Mutations at the interface between a minibinder and a thioesterase domain

The target is a thioesterase domain-containing protein from Eubacteriales: MRSEIMDGILRHIHPSGGIENAKLLEVSPGHAKLSVEITQKALNLYGNVHGGFLFSLCDTAAGMSTYAYETANVTECSSINFLRGVNTGTIYIESNAIHKGRKTVVNQVTVTNDAGKLVASASFTMFLIAPI

The starting design is a minibinder of 94 residues: GLRAEMKAALKKLGFSKKEQDESVDNALEFARRVKEEKAKAKDEMVSVSLKIRGPLRNFGLVLMVLFQLLSQYVGLILINASVNVRTVLSPKSQ

Computed backbone of the complex, before any changes:
Amino acid sequence: MRSEIMDGILRHIHPSGGIENAKLLEVSPGHAKLSVEITQKALNLYGNVHGGFLFSLCDTAAGMSTYAYETANVTECSSINFLRGVNTGTIYIESNAIHKGRKTVVNQVTVTNDAGKLVASASFTMFLIAPI
Amino acid sequence: GLRAEMKAALKKLGFSKKEQDESVDNALEFARRVKEEKAKAKDEMVSVSLKIRGPLRNFGLVLMVLFQLLSQYVGLILINASVNVRTVLSPKSQ
């Protein structure tokens, strides 16, 4: 993968709620995997990771995996299921393309805890804007 | 009030006035709908569908930034929720 593409992928990590501490473990066309250590910044008042944090991580992973096709993209729609709370340890976010068309990519995204249990599952449909 | 606190938090992140208004409206509508559905379902999986103004990347960031306010003043809890969200913006306008 070209270094210009990798640099673009890394610029998608934003500082908020601890997402800036995400580690990019894997990235290739149609695939991305991140890990994030849970800190107090990401917890809601009930002591669980806030759903907005999980949504943003899934969106980021889907965007990275799609950007790796060397294509500018935006998220068109998403479906996410919040299945299990998590309050400590590490979570893993993995995006895999299940469909790649001319103007769209559909990504299946999972969030798992360090015991391998499913925390969230999602589908993210990306619209492909233009080649990079 | 609450809206003003939410806008101030987003302003610190560089959101424009329009983005602040849209994002706060999206966040409050989302929280209200989740709360309504959970009241009906009583610990069962609930489903919420939203069409939002603005990019979906902003939706996640806004919820993350505003999570303390949403948890404290609105009681937002997302475990056992299925959330379906799309933007009304065309992809080219994003």
């Amino acid at each position: 993968m070209r270094s210009e593409i990798m640099d673009g992928i890394l610029r998608h990590i934003h500082p908020s709620g601890g997402i800036e501490n995400a580690k990019l473990l894997e990235v290739s066309p149609g695939h991305a995997k991140l890990s994030v250590e849970i800190t107090q910044k990401a917890l809601n008042l009930y002591g669980n990771v806030h759903g907005g944090f999980l949504f943003s991580l899934c969106d980021t992973a889907a965007g990275m995996s799609t950007y790796a096709y060397e294509t500018a993209n935006v998220t068109e729609c998403s479906s996410i299921n919040f299945l299990r709370g998590v309050n400590t340890g590490t979570i893993y976010i993995e995006s895999n393309a299940i469909h790649k068309g001319r103007k769209t990519v559909v990504n299946q995204v999972t969030v798992t805890n360090d015991a391998g249990k499913l925390v969230a599952s999602a589908s993210f449909t990306m619209f492909l804007i233009a080649p990079i | 009030g609450l809206r003003a606190e939410m806008k101030a938090a987003l302003k610190k992140l560089g959101f424009s006035k329009k983005e602040q208004d849209e994002s706060v409206d999206n966040a409050l509508e989302f929280a209200r709908r989740v709360k309504e559905e959970k009241a009906k379902a009583k610990d069962e999986m609930v489903s919420v569908s939203l069409k939002i103004r603005g990019p979906l990347r902003n939706f996640g960031l806004v919820l993350m930034v505003l999570f303390q306010l949403l948890s404290q003043y609105v009681g937002l809890i997302l475990i056992n929720a299925s959330v379906n969200v799309r933007t009304v913006l065309s992809p080219k306008s994003q």

The site has two main parts. A target strand, Glu76 to Phe82, pairs through backbone hydrogen bonds with the binder's second strand, Asn80 to Thr87. Nearby, the binder's third helix lies against a helical surface of the target that includes Phe53, Phe55 and Ser56, and against the loops around its Ser16 and Leu45. All structures and effects on binding described here are a model's predictions, presumably reasonable but not measured. Mutations are always in the binder, and each variant is made from, and compared with, the best design so far.

Variant 1. Leu61Phe/Val83Glu changes a helix residue whose backbone bonds to target Ser56, and a strand residue that pairs with target Ile80 and rests on Phe82. For predicted binding, the pair is very harmful. No reliable complex emerges, plausibly because a charge is costly beside these nonpolar target residues, though Phe61 may contribute.

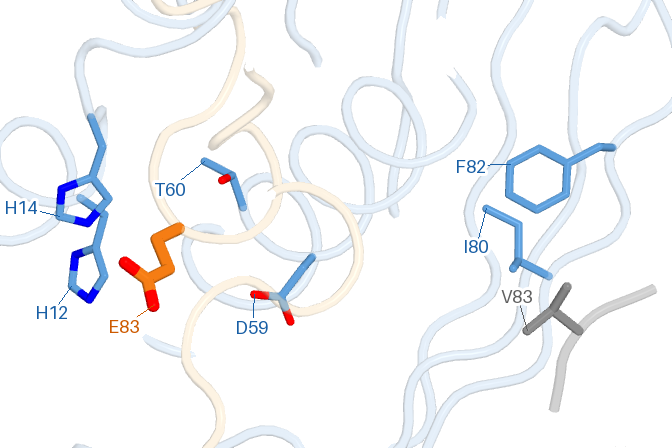
Val83Glu overlaid on the earlier pose near target Ile80 and Phe82, with the old side chain gray, the new one orange and target residues blue. The close-ups each come from a single predicted structure, whose polar contacts are dashed; some don't hold up in repeat predictions, and the text doesn't count them.

Variant 2. Leu76Ile/Leu78Tyr alters the binder loop before the second strand, where Leu76 grazes target Tyr46 and Leu78 lies against target Gly51 and Phe82. The substitutions sharply reduce predicted affinity, and the binder's placement becomes uncertain. Tyrosine may be too large or too polar for the space that leucine fills.

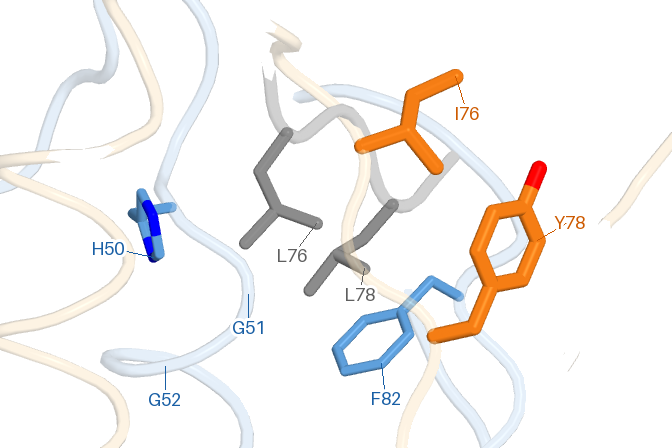
Leu76Ile/Leu78Tyr overlaid on the earlier pose near target His50, Gly51, Gly52 and Phe82.

Variant 3. Gly60Tyr/Pro91Gln replaces a helix glycine lightly touching target Gly52, Phe55 and Ser56, and a loop proline just reaching target Phe127. The modelled interaction is greatly weakened, with no dependable pose. Glycine lets helices approach closely, so a ring here probably obstructs the fit, although its effect is not isolated.

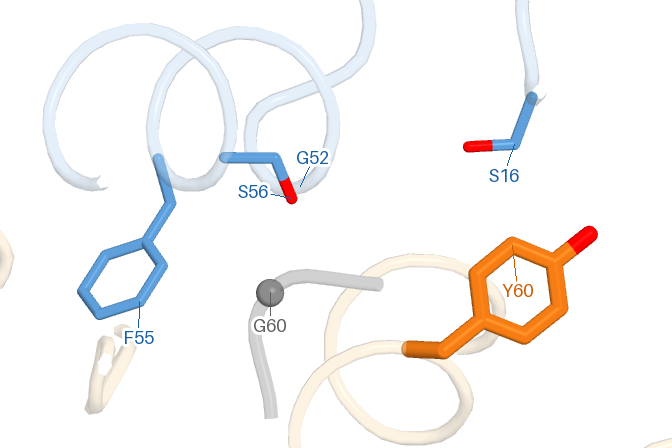
Gly60Tyr superposed on the earlier pose beside target Gly52, Phe55 and Ser56.

Variant 4. Met64Leu/Val83Tyr changes the helix methionine that meets target Ser16, Gly17 and Phe53, and the strand valine on target Phe82. Bearing both, the binder is predicted to bind much less strongly and cannot be placed confidently. Leucine may lack methionine's flexible reach, or tyrosine may crowd the paired strands.

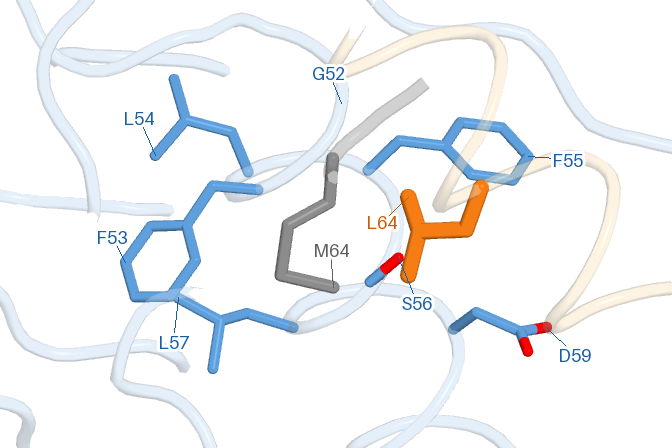
Met64Leu overlaid on the earlier pose near target Gly52, Phe53 and Ser56.

Variant 5. Asn84Thr changes a strand residue hydrogen-bonded to target Ser79. For predicted binding, it is harmful. Threonine keeps that bond and adds packing, but the pose shifts: the binder gains contacts with target Leu10, Ile13 and Pro15 while losing others with Leu45, Tyr46 and Gly85. The cost seems to lie in this rearrangement.

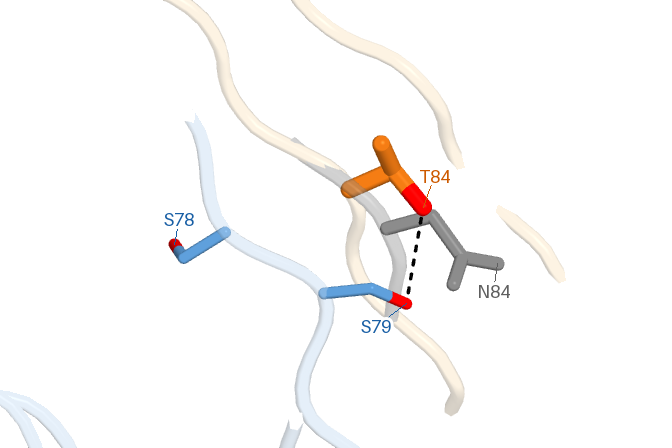
Asn84Thr beside target Ser78 and Ser79.

Variant 6. Gln68Arg/Ser82Glu replaces a helix glutamine that brushes target Leu45 and a strand serine hydrogen-bonded to target Asn81. The computed consequence for complex formation is a loss. Arginine reaches target Ile9 and Leu45, while binder Ser71 leaves Leu45, and glutamate lies against Asn81 without the hydrogen bond. Either new charge could be responsible.

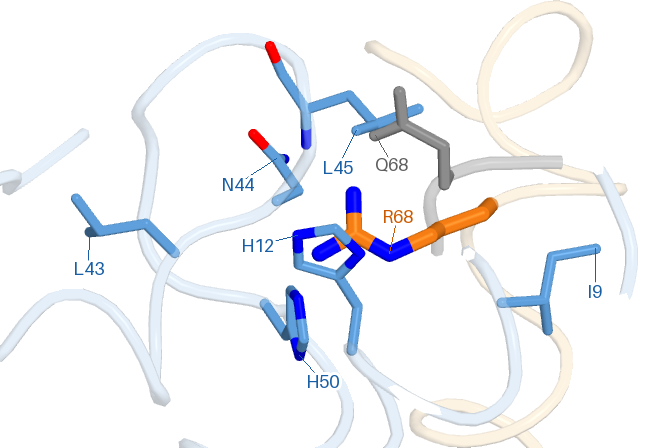
Gln68Arg among target Ile9, Asn44, Leu45 and His50.

Variant 7. Gln72Phe puts a ring at a helix position in marginal contact with target Leu45. It greatly reduces predicted affinity, leaving no trustworthy pose. The slight original contact does not explain so large an effect; perhaps the rigid ring finds no room where flexible glutamine fits.

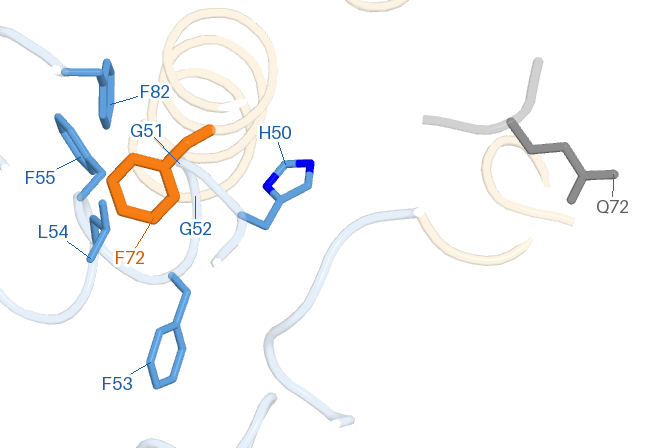
Gln72Phe overlaid on the earlier pose near target His50, Gly51 and Phe82.

Variant 8. Arg57Gln/Val83Phe changes a loop arginine that skims target His14 and Asp59, and the strand valine against target Phe82. The predicted interaction is severely weakened, and its geometry is unresolved. Glutamate, tyrosine and phenylalanine at binder position 83 all accompany large losses, suggesting a need for a small nonpolar residue, though each comes with another mutation.

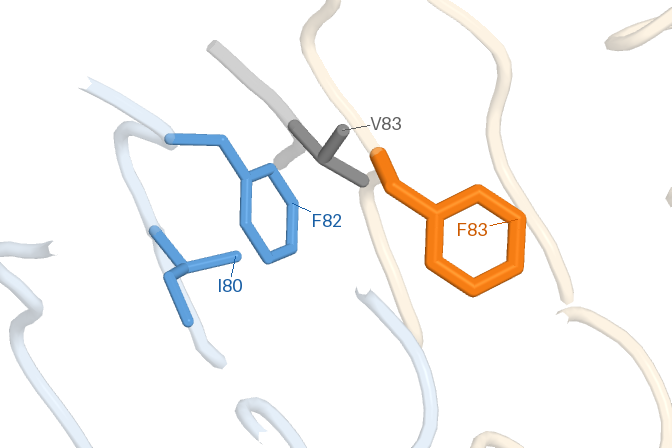
Val83Phe superposed on the earlier pose beside target Ile80 and Phe82.

Variant 9. Gln68Met/Val85Tyr alters the helix glutamine near target Leu45 and a strand valine that pairs with target Ser78 and touches Phe55. This binder is expected to bind far less strongly, and no convincing complex forms in the model. Alternate strand residues point the same way, so binder Val85 may share the apparently cramped surroundings of Val83.

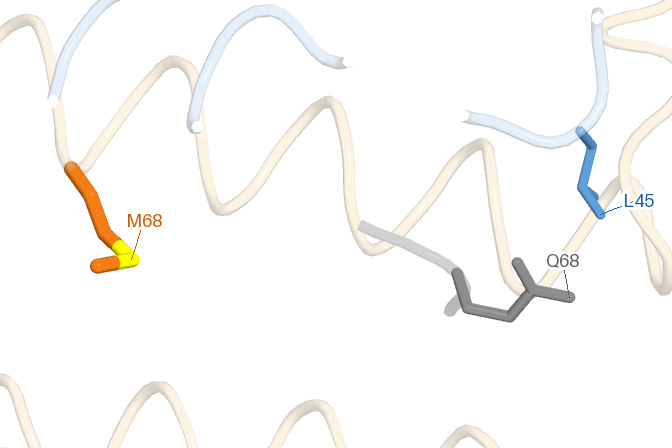
Gln68Met overlaid on the earlier pose beside target Leu45.

Variant 10. Leu61Asn/Met64Ser makes two helix positions polar: the leucine bonds through its backbone to target Ser56, and the methionine covers target Ser16, Gly17 and Phe53. For predicted binding, the change is essentially inconsequential, and it is not kept. In a shifted pose, asparagine bonds to the backbone of target Ser16 and serine touches target Gly52. These contacts may offset the lost packing.

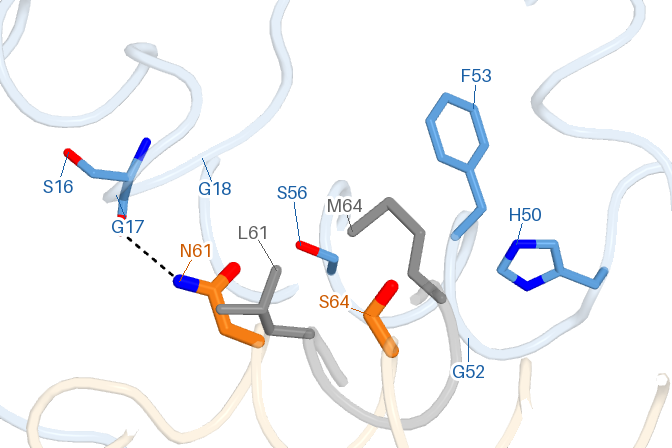
Leu61Asn/Met64Ser near target Ser16, Gly17, Gly52, Phe53 and Ser56.

Variant 11. Phe67His/Asn84Thr changes the helix ring lying on target Asn44 and His50, and the strand asparagine bonded to target Ser79. The predicted result for complex formation is a loss. The binder moves, histidine meets target Gly52, threonine lacks the hydrogen bond, and binder Phe59 leaves target Phe55. Since Asn84Thr is unfavorable alone, histidine need not be the cause.

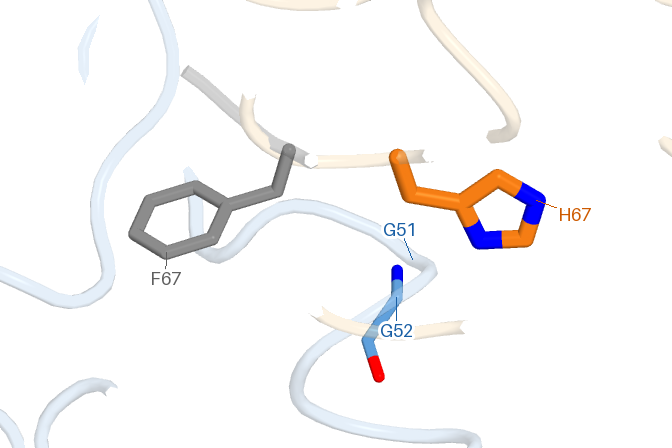
Phe67His near target Gly51 and Gly52, with the old binder overlaid on the new pose.

Variant 12. Gly60Met/Ala81Leu enlarges the helix glycine facing target Gly52, Phe55 and Ser56, and the strand alanine paired with target Phe82. The substitutions lower predicted affinity steeply, and no pose is credible. Together with variant 3, this suggests little room at binder position 60, although the leucine may also interfere.

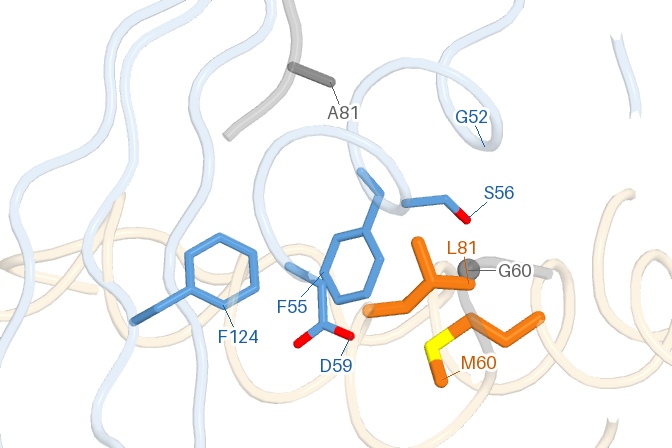
Gly60Met/Ala81Leu overlaid on the earlier pose, with target Gly52, Phe55, Ser56 and Asp59.

Variant 13. Phe59Trp/Val85His changes a helix residue and a strand residue that both press on target Phe55. The computed interaction is much weakened, and its contacts cannot be assigned. A larger ring on one side and a polar ring on the other could each disturb this nonpolar cluster.

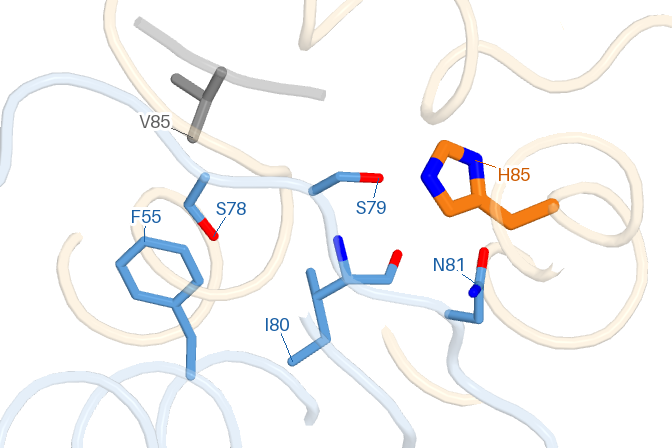
Val85His superposed on the earlier pose near target Phe55, Ser78 and Ile80.

Variant 14. Arg57Asn/Leu63Ile alters the loop arginine glancing off target His14 and Asp59, and a helix leucine that scarcely reaches target Gly52. With these mutations, the binder is predicted to bind far more strongly, and it becomes the best design so far. Asparagine makes no steady contact, but isoleucine meets target Phe55. The pose shifts, the backbone of binder Gly60 bonds to target Asp59, and binder Met64 reaches target Ser56. Better packing around Phe55 is a likely reason, though removing arginine may also matter.

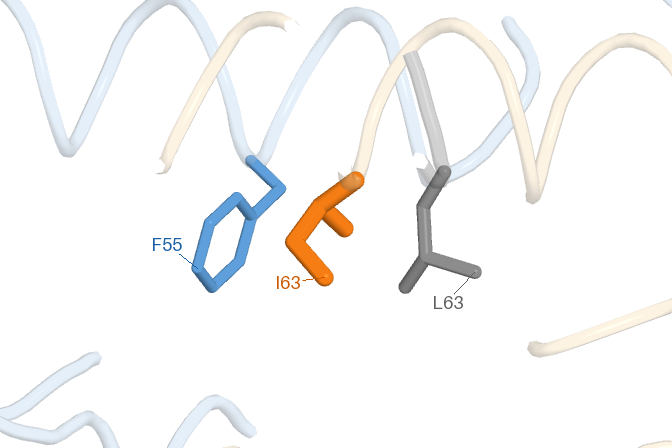
Leu63Ile beside target Phe55, with the old binder overlaid on the new pose.

Variant 15. Ile77Asn/Ala81Glu replaces a loop isoleucine resting on target Tyr46 and the strand alanine paired with target Phe82. For modelled binding, the pair is harmful. Glutamate preserves the backbone pairing, but asparagine loses hold of Tyr46, which instead bonds to the backbone of binder Gly75. The lost packing or the added charge may account for the decline.

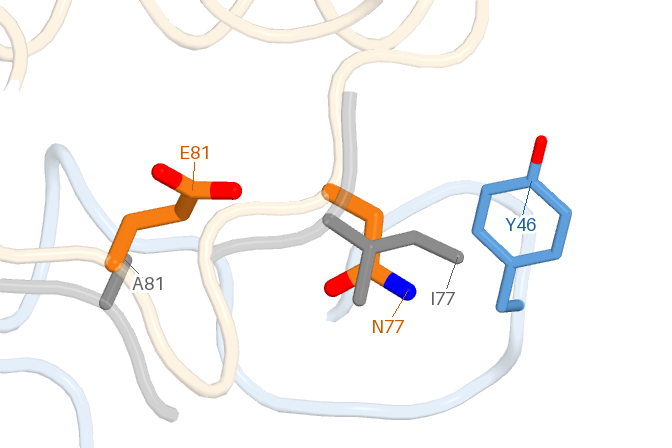
Ile77Asn/Ala81Glu, with target Tyr46.

Variant 16. Ile77Asp places a charge at the same loop position against target Tyr46. The predicted consequence for complex formation is a gain, and the mutation is carried forward. Aspartate stays against Tyr46, while binder Met45, Leu61 and Phe67 gain contacts with target Leu83, His14 and Gly51, respectively. It may suit a partly exposed position and help the wider interface settle.

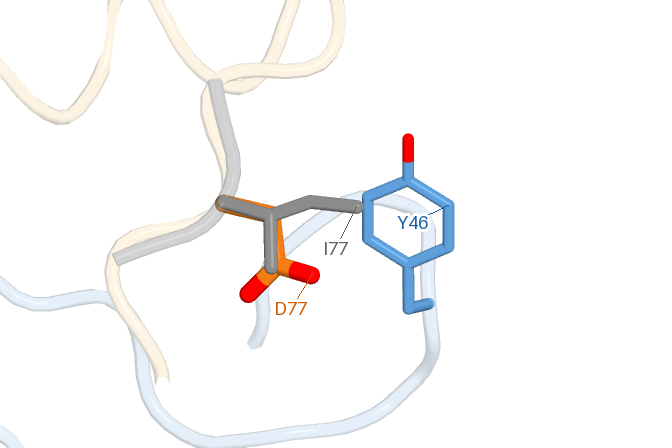
Ile77Asp beside target Tyr46.

Variant 17. Phe59Tyr/Phe67Trp enlarges two helix rings, the first on target Phe55 and Thr75, the second on target Gly51 and Gly52. The substitutions are roughly neutral for predicted affinity and are not kept. Tyrosine packs more widely and hydrogen-bonds to target Ser78, and tryptophan extends to target Phe55 and Phe82. However, hydrogen bonds to target Tyr46 and Ser79 disappear, which may cancel the benefit.

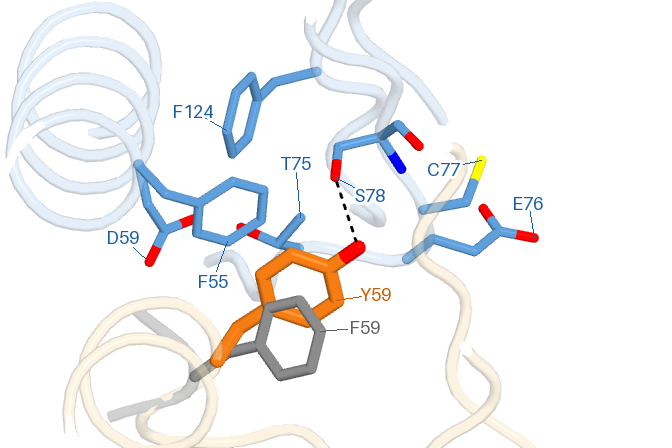
Phe59Tyr among target Phe55, Asp59, Thr75, Ser78 and Phe124.

Variant 18. Ser82Lys/Thr87Gln changes the strand serine bonded to target Asn81 and the threonine paired with target Glu76. The predicted interaction is strengthened, and both mutations are kept. Glutamine retains the pairing and adds a hydrogen bond to the backbone of target Thr75, while lysine and binder Met45 lie against target Asn81. The longer side chains may secure both ends of the strand, though their contributions cannot be separated.

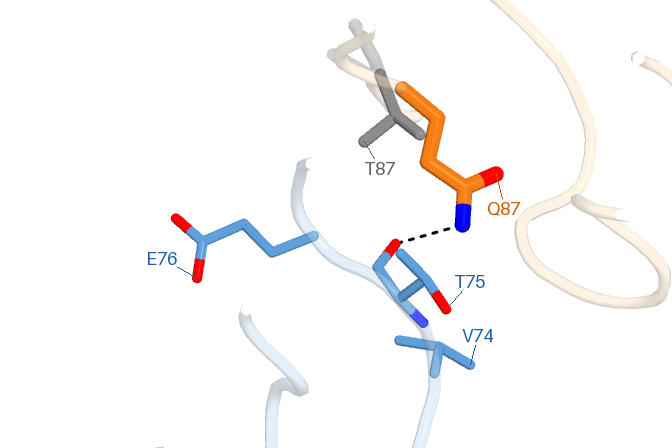
Thr87Gln beside target Val74, Thr75 and Glu76.

The best design overall is variant 18, which carries Arg57Asn/Leu63Ile/Ile77Asp/Ser82Lys/Thr87Gln. Its modelled interface is confident, and its predicted binding is far better than that of the starting design.

Its sequence is: GLRAEMKAALKKLGFSKKEQDESVDNALEFARRVKEEKAKAKDEMVSVSLKIRGPLNNFGLVIMVLFQLLSQYVGLDLINAKVNVRQVLSPKSQ

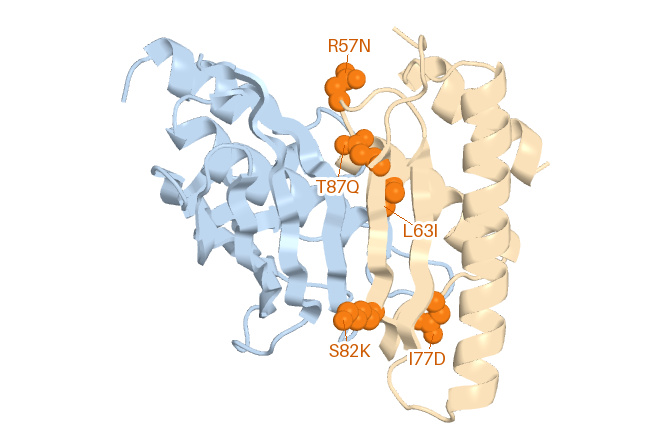
The final complex, with the target pale blue, the binder pale orange and side chains that differ from the start as orange spheres.

Against this target, the predictions favor a binder strand paired along target Glu76 to Phe82, with a helix closing over target Phe55. Binder Phe59, Ile63 and Val85 gather around that ring, while Leu78 and Val83 cover target Phe82. The preferred residues are compact and nonpolar at binder positions 83 and 85, aliphatic at 63 and 78, aromatic at 59, and glycine at 60, where the backbone approaches target Asp59. Most of these preferences are inferred from paired mutations.

Around this core, the predictions favor polar binder residues that stay in contact: Asp77 on target Tyr46, Asn84 bonded to target Ser79, and Lys82 together with Gln87 on the strand. Asn57, favored together with Ile63, has no steady partner. Binder positions 61 and 64 jointly tolerate smaller polar residues, and Tyr59 with Trp67 adds contacts without predicted benefit.

The predictions most clearly disfavor phenylalanine at binder position 72 and threonine at 84, each tested alone. They also argue against bulk at 60, rings at 78, 83 or 85, and, more tentatively, glutamate at 81 to 83.